Reshaping a minibinder against a Hyphomicrobiales AAA family ATPase

Target, an AAA family ATPase from Hyphomicrobiales (possibly one domain of it): MSPPSPPRSPPLVILLVGLPGAGKTTLARALAPRIDAVVLNRDDIRDAIFPEAFLDYSAAQNEVGTDALLGVLTYLLRHKQPGFVIVDGKPFSRKAEIAVVKALAETHAADLLVLHCVAPPEIIEGRLRHGLADPRNVRAQRDPEKAARIGRVFEAIDVPHAVIDTTVPMPDMLARCIAAIEAVRAGRSGGKG

Starting minibinder, 93 residues: GLREQLEEIIKLMKDYAAAIKTYAAAYEALDDNKDDDEHFDLEDAHSKATGDMKLALALLLKSQVENPDNPDVVALAGPVDQLIALHNAAVYQ

This is the structural model for those sequences.
Amino acid sequence: MSPPSPPRSPPLVILLVGLPGAGKTTLARALAPRIDAVVLNRDDIRDAIFPEAFLDYSAAQNEVGTDALLGVLTYLLRHKQPGFVIVDGKPFSRKAEIAVVKALAETHAADLLVLHCVAPPEIIEGRLRHGLADPRNVRAQRDPEKAARIGRVFEAIDVPHAVIDTTVPMPDMLARCIAAIEAVRAGRSGGKG
Amino acid sequence: GLREQLEEIIKLMKDYAAAIKTYAAAYEALDDNKDDDEHFDLEDAHSKATGDMKLALALLLKSQVENPDNPDVVALAGPVDQLIALHNAAVYQ
């Protein structure tokens, strides 16, 4: 007789929150292989579903990309239950936006970790100006004023989250992310009497 | 109990219906606007209304998934589908 397998942890949705230029995508690319995560990036999804000649980076096209991202996330949580899903590619600057992802995770018995990626404004501005060479980010590369406007309306994050300073070396960033993941796992098992 | 579950979903349906109306008004204000100086404020209001509408829907759907054995909640599936149709009409006009 074989012993039963130990219970697996539920899926963990890792939601990256922060201004354009705050380092979210760079972090996602480094973290994903470390934890074998699926990455869902709103900007990449938008760019894949609209023909390039018709990309206009409008709020309307962004929203189609967001809806597609949420649909894929729903499918993965319901049918595939990956260990980790990283959600990236938009700021998630409003409480309601984070709350949508939270409600979705809860509907499918998944955990949520919010990582707030931060950097000083001058670093963010420099990253946005330097990113002129990245064709996937043409409008964001040329509009630090849009990033500043998002910053002025950026709402306080009202759920548990870890702050990730994206100006430190990547190994230190990853160590902090791993510690935050472990804290979520420990909190899930710790209260059971 | 079952009564509290039904009262909760009816409240969530009312919240969703109100959020659809707010979205539609914010969309009209943005679409009708000819003043570049006001565009950011109207775009911000539209963005907020969009997020609020999506949250109201997500909470409503969550409540349905969590109460599959309540026949009064199950009976509201048709009315919920009608609200989703109104949502889609407001978005894709």

The site is mostly helical. It includes the target's acidic E63 and D67, a hydrophobic patch of A96, A99 and V100, and a stretch running through A103, E106 and T107. The target's R149 and loop residue R94 add positive charge. The binder meets this surface with its second helix.

Every structure and binding outcome here is a computer prediction, and none has been measured. Each variant is compared with its parent, the best design up to that point.

1. Q: After G51D and L55M, how well is this binder predicted to bind? A: Probably far less well than before. In the parent's second helix, G51 grazes the target's A96 and V100, while L55 rests against A96, A99 and V100. The variant has no reliable modelled pose. Aspartate may crowd a spot where glycine fits, or methionine may fit the patch less neatly than leucine. Both substitutions are discarded.

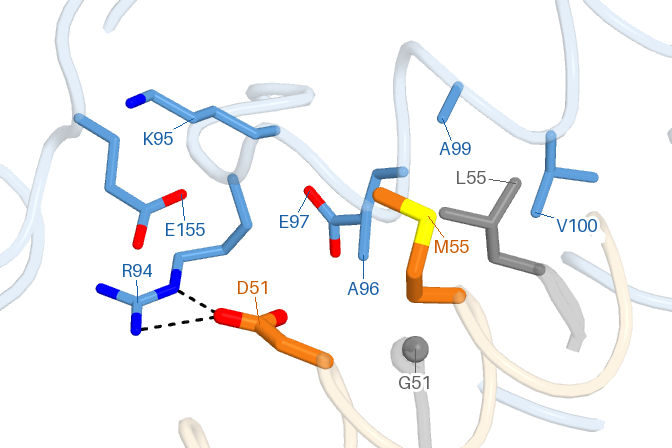
G51D and L55M near the target's A96, A99 and V100, with old side chains in gray, new ones in orange and target residues in blue. The close-ups each come from a single predicted structure, whose polar contacts are dashed; a bond that most other predictions lack is treated as absent in the text.

2. Q: Is the K54S variant worth synthesizing if my goal is higher predicted affinity? A: No, it is expected to bind worse. The binder's K54, in the second helix, forms salt bridges with the target's E63 and D67. With serine there, the binder cannot be placed with confidence. Serine is short and uncharged, so the likely cost is the loss of a positive group that reaches those carboxylates. K54 stays.

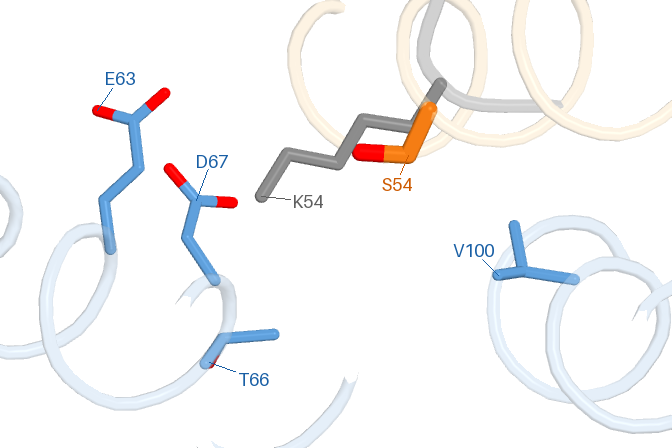
K54S with the target's E63, T66, D67 and V100.

3. Q: If K62M were made, would you expect a stronger or weaker binder? A: Much weaker, by prediction. Farther along the same helix, the binder's K62 lies against the target's A103 and E106 and forms a salt bridge with E106. The methionine variant finds no dependable pose. Methionine offers a similar greasy length without the charge, which suggests that packing alone is not enough here. The parent stands.

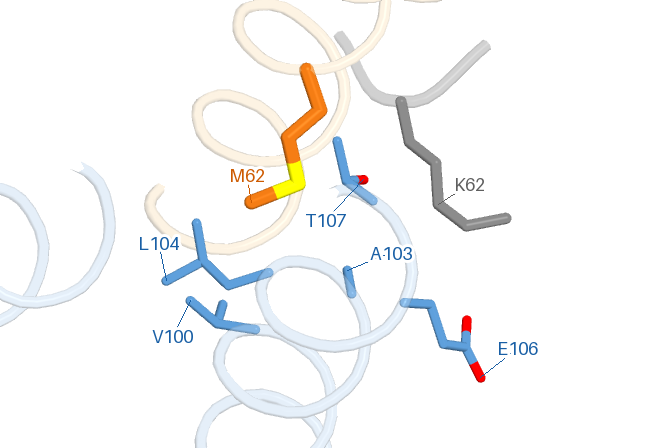
K62M beside the target's A103, E106 and T107.

4. Q: Would you keep the variant with F40Y and K62R, or drop it? A: Drop it; predicted binding suffers badly. In the parent, F40, early in the second helix, leans on the target's R149, and K62 pairs with E106. Both substitutions are conservative: tyrosine keeps the ring and arginine keeps the charge. Even so, no convincing pose emerges. The contacts don't explain this, and neither change can be singled out.

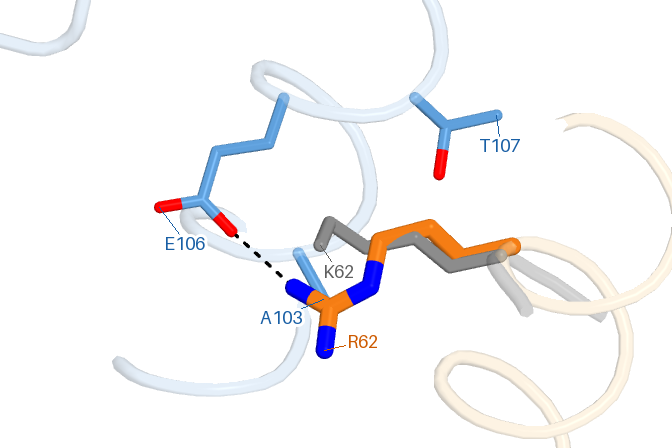
K62R with the target's A103, E106 and T107.

5. Q: Are G51P and L55E expected to turn this into a better or a worse binder? A: A far worse one, the prediction says. G51 and L55 face the target's hydrophobic patch in the parent, and the variant's placement is uncertain. Proline tends to break a helix, and glutamate would put a charge against alanine and valine. Either could account for the result, and neither is retained.

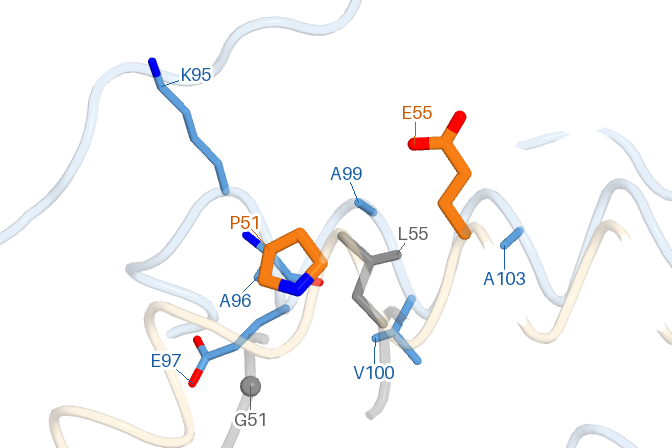
G51P and L55E, laid onto the parent's pose, near the target's A96, A99 and V100.

6. Q: Is K54R bad news for binding? A: No, it is predicted to be very good news. Like lysine, the binder's R54 forms salt bridges with the target's E63 and D67. It also hydrogen bonds to the backbone of E63 and presses against T66. Arginine's broad, flat guanidinium group can engage several neighbors at once, which plausibly explains the gain. Elsewhere, the salt bridge between the binder's D44 and the target's R94 disappears. This variant becomes the parent.

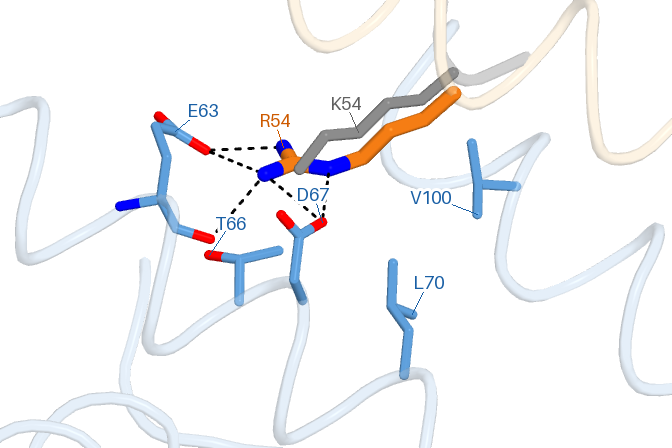
K54R among the target's E63, T66, D67 and L70.

7. Q: With K48V and L55A, how well is the binder expected to bind? A: Probably much less well than its parent. The binder's K48, in the second helix, lies along the target's R94, and L55 covers the hydrophobic patch. Both replacements are shorter, and the variant has no trustworthy pose. Alanine may leave a gap over A96, A99 and V100, though valine could also be responsible, since it may not reach R94 and favors helices less. The parent is unchanged.

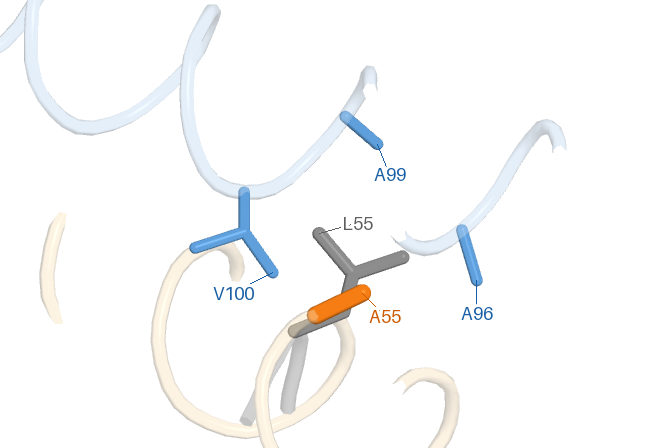
L55A facing the target's A96, A99 and V100.

8. Q: Is a variant with Y27K and Q82R worth making for tighter predicted binding? A: Yes, it is predicted to bind better. Position 27 is in the binder's first helix and position 82 in its third, and neither touches the target consistently before or after. The binder's E43 does gain contact with the target's A59. Added positive charge or a subtle shift in the helices might help, but the contacts give no clear explanation. Both substitutions go into the new parent.

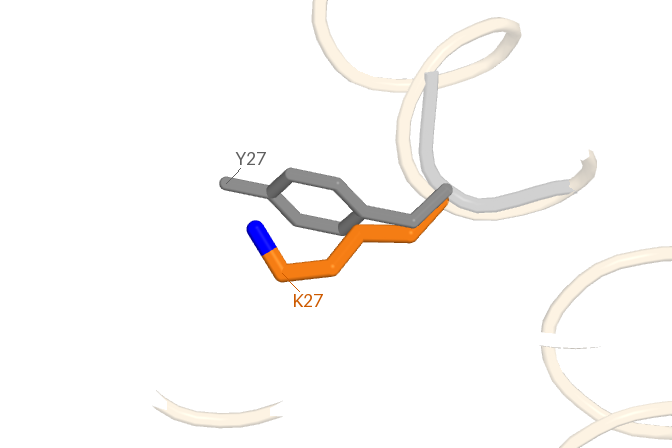
Y27K, with no target residue close enough to be drawn.

9. Q: Would F40E and L55Y give a stronger or weaker binder in the model? A: A much weaker one is expected. The parent has F40 against the target's R149 and L55 against the hydrophobic patch. Glutamate could in principle pair with R149, but the variant settles into no reliable pose. Losing the ring at 40 may hurt, or tyrosine may be too bulky at 55. Neither is carried forward.

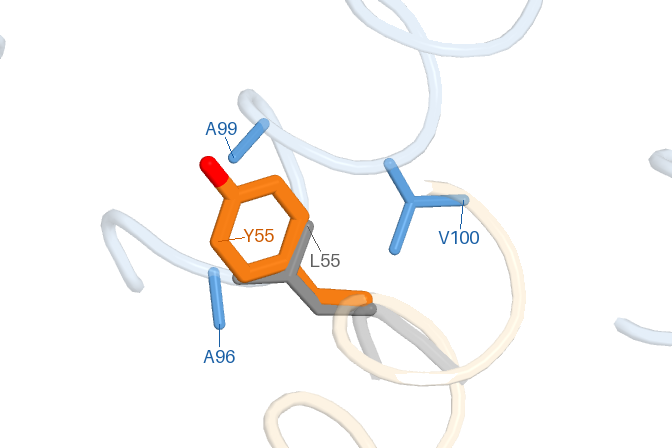
L55Y at the target's A96, A99 and V100.

10. Q: Would you keep or drop the variant with K48E and L55I? A: Drop it; modelled binding falls sharply. In the parent, K48 touches the target's R94 and L55 sits on A96, A99 and V100. The new pair looks reasonable, with an acid near arginine and a hydrophobe on the patch, yet its pose is unresolved. Isoleucine branches closer to the backbone than leucine and may fit differently, but K48E could equally be the cause.

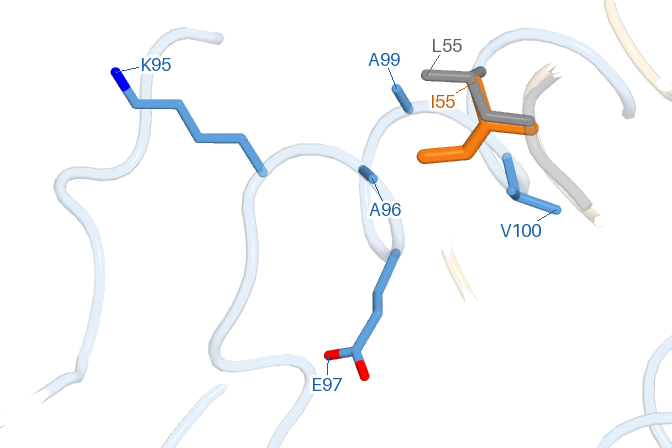
L55I, laid onto the parent's pose, near the target's A96, A99 and V100.

11. Q: Could you assess whether K48Q and D52Y are predicted to make a better or a worse binder? A: A worse binder, as modelled. At binder position 48, lysine's packing against the target's R94 dwindles to a light touch with glutamine. One turn along the helix, D52 only brushes the target's A96, whereas Y52 rests against it. The added ring contact apparently does not make up for what is lost, and may itself be unhelpful. The parent remains.

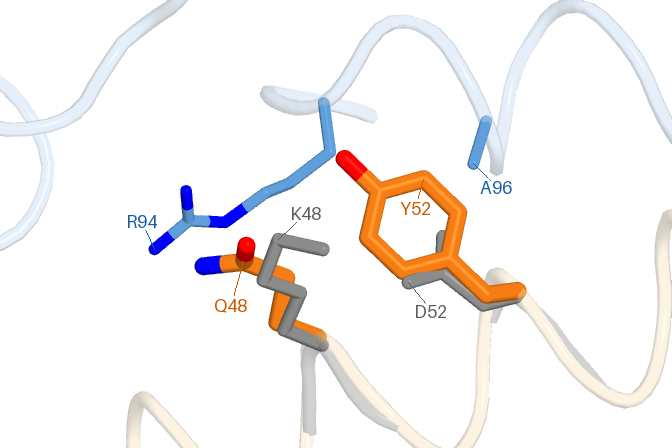
K48Q and D52Y beside the target's R94 and A96.

12. Q: Are R54N and L55K bad news for binding? A: Yes, very bad news in the prediction. The parent's R54 engages the target's E63, T66 and D67, and L55 meets the hydrophobic patch. No credible pose is found for the variant. Asparagine lacks arginine's reach and charge, while lysine brings a charge to a nonpolar surface, so both may contribute. Both are set aside.

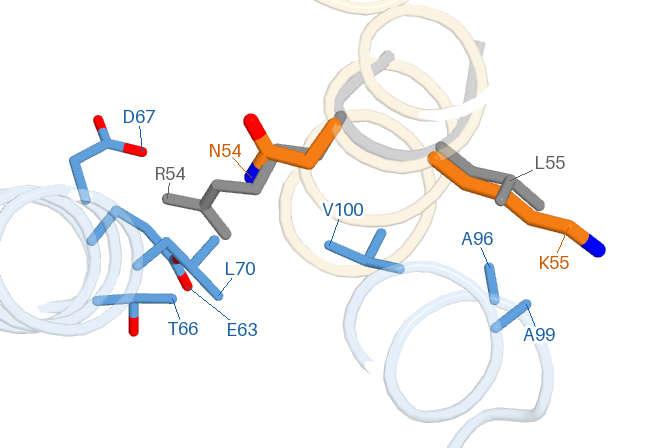
R54N and L55K, laid onto the parent's pose, with the target's E63, T66, D67, A96, A99 and V100.

13. Q: After V65H and P68A, how well is this binder predicted to bind? A: Probably better than before. Near the end of the binder's second helix, V65 sits against the target's T107. H65 keeps that contact and adds a hydrogen bond to the T107 backbone, which valine's side chain cannot make. Position 68, in the following loop, has no lasting target contact as proline or alanine, and the binder's E43 loses its contact with A59. The hydrogen bond is an appealing explanation, but the altered loop may matter too. This variant is the new parent.

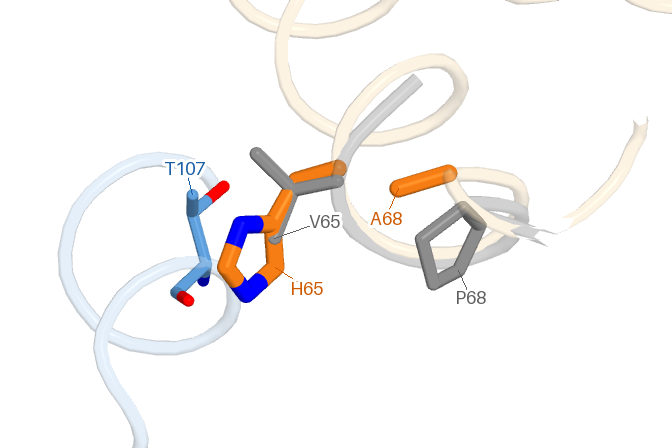
V65H and P68A, shown with the target's T107.

14. Q: Is D52F worth synthesizing if I want higher computed affinity? A: No, it is predicted to bind far worse. The binder's D52 just skims the target's A96, and F52 packs against it, much as tyrosine does. More contact again comes with a poorer prediction, this time from a lone substitution. A bulky ring may disturb how the helix sits, or the aspartate's charge may be useful; the contacts don't say. D52 stays.

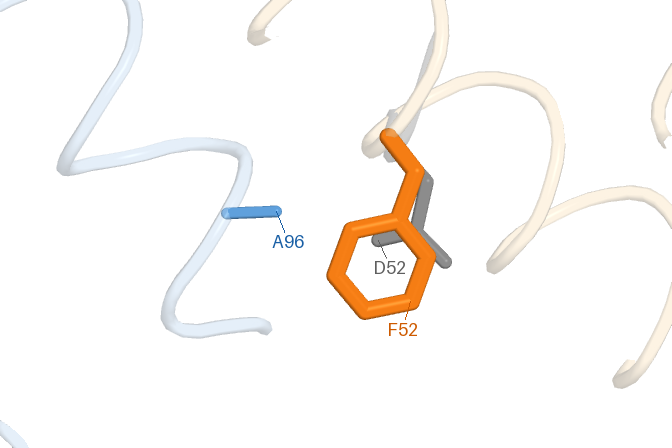
D52F next to the target's A96.

15. Q: If H46P and R54H were made, would you expect the binder to be stronger or weaker? A: Much weaker, according to the prediction. The binder's H46 makes no persistent target contact, but it lies within the second helix, which proline could kink. Histidine at 54 is shorter than arginine and mostly neutral, so it seems a poor partner for the target's E63 and D67. The variant cannot be positioned reliably, and both changes are left out.

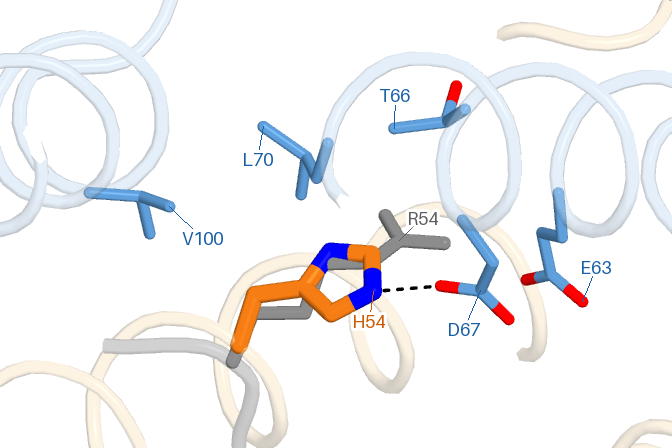
R54H with the target's E63, T66, D67 and L70.

The best design overall is variant 13, which carries Y27K, K54R, V65H, P68A and Q82R. It is predicted to bind far better than the start, with a confidently modelled interface that again includes the salt bridge from the binder's D44 to the target's R94.

Final sequence: GLREQLEEIIKLMKDYAAAIKTYAAAKEALDDNKDDDEHFDLEDAHSKATGDMRLALALLLKSQHENADNPDVVALAGPVDRLIALHNAAVYQ

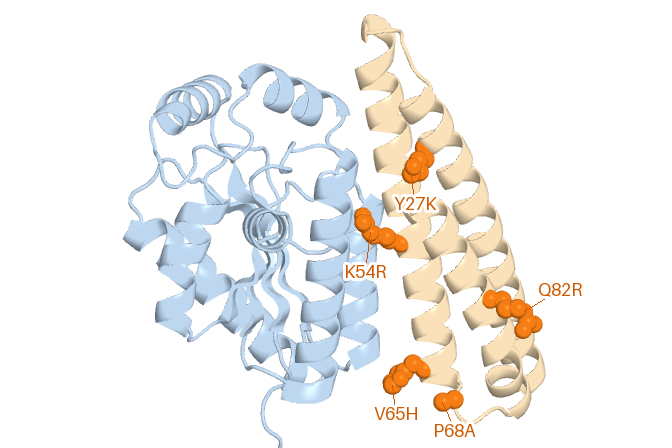
The final complex, with the target in pale blue, the binder in pale orange and side chains that differ from the start as orange spheres.

So what does this target want? The predictions favor a helix with a long, positively charged side chain at binder position 54, facing the target's E63 and D67. Arginine does best among those tried. They also favor lysine at 62, against A103 and E106, and leucine at 55, over A96, A99 and V100. Every variant replacing L55 fares far worse, although each also carries another substitution.

Toward the ends of the helix, the favored design keeps F40 on the target's R149 and D44 paired with R94, and it places H65 where it can hydrogen bond to the T107 backbone. The binder's T50 rests on E63. H65 is supported only together with A68, and the distant K27 and R82 only as a pair.

The predictions argue against giving up the charge at 54 or 62 and against an aromatic ring at 52. With less certainty, since these changes come in pairs, they discourage replacing G51 or K48 and putting proline into the binding helix.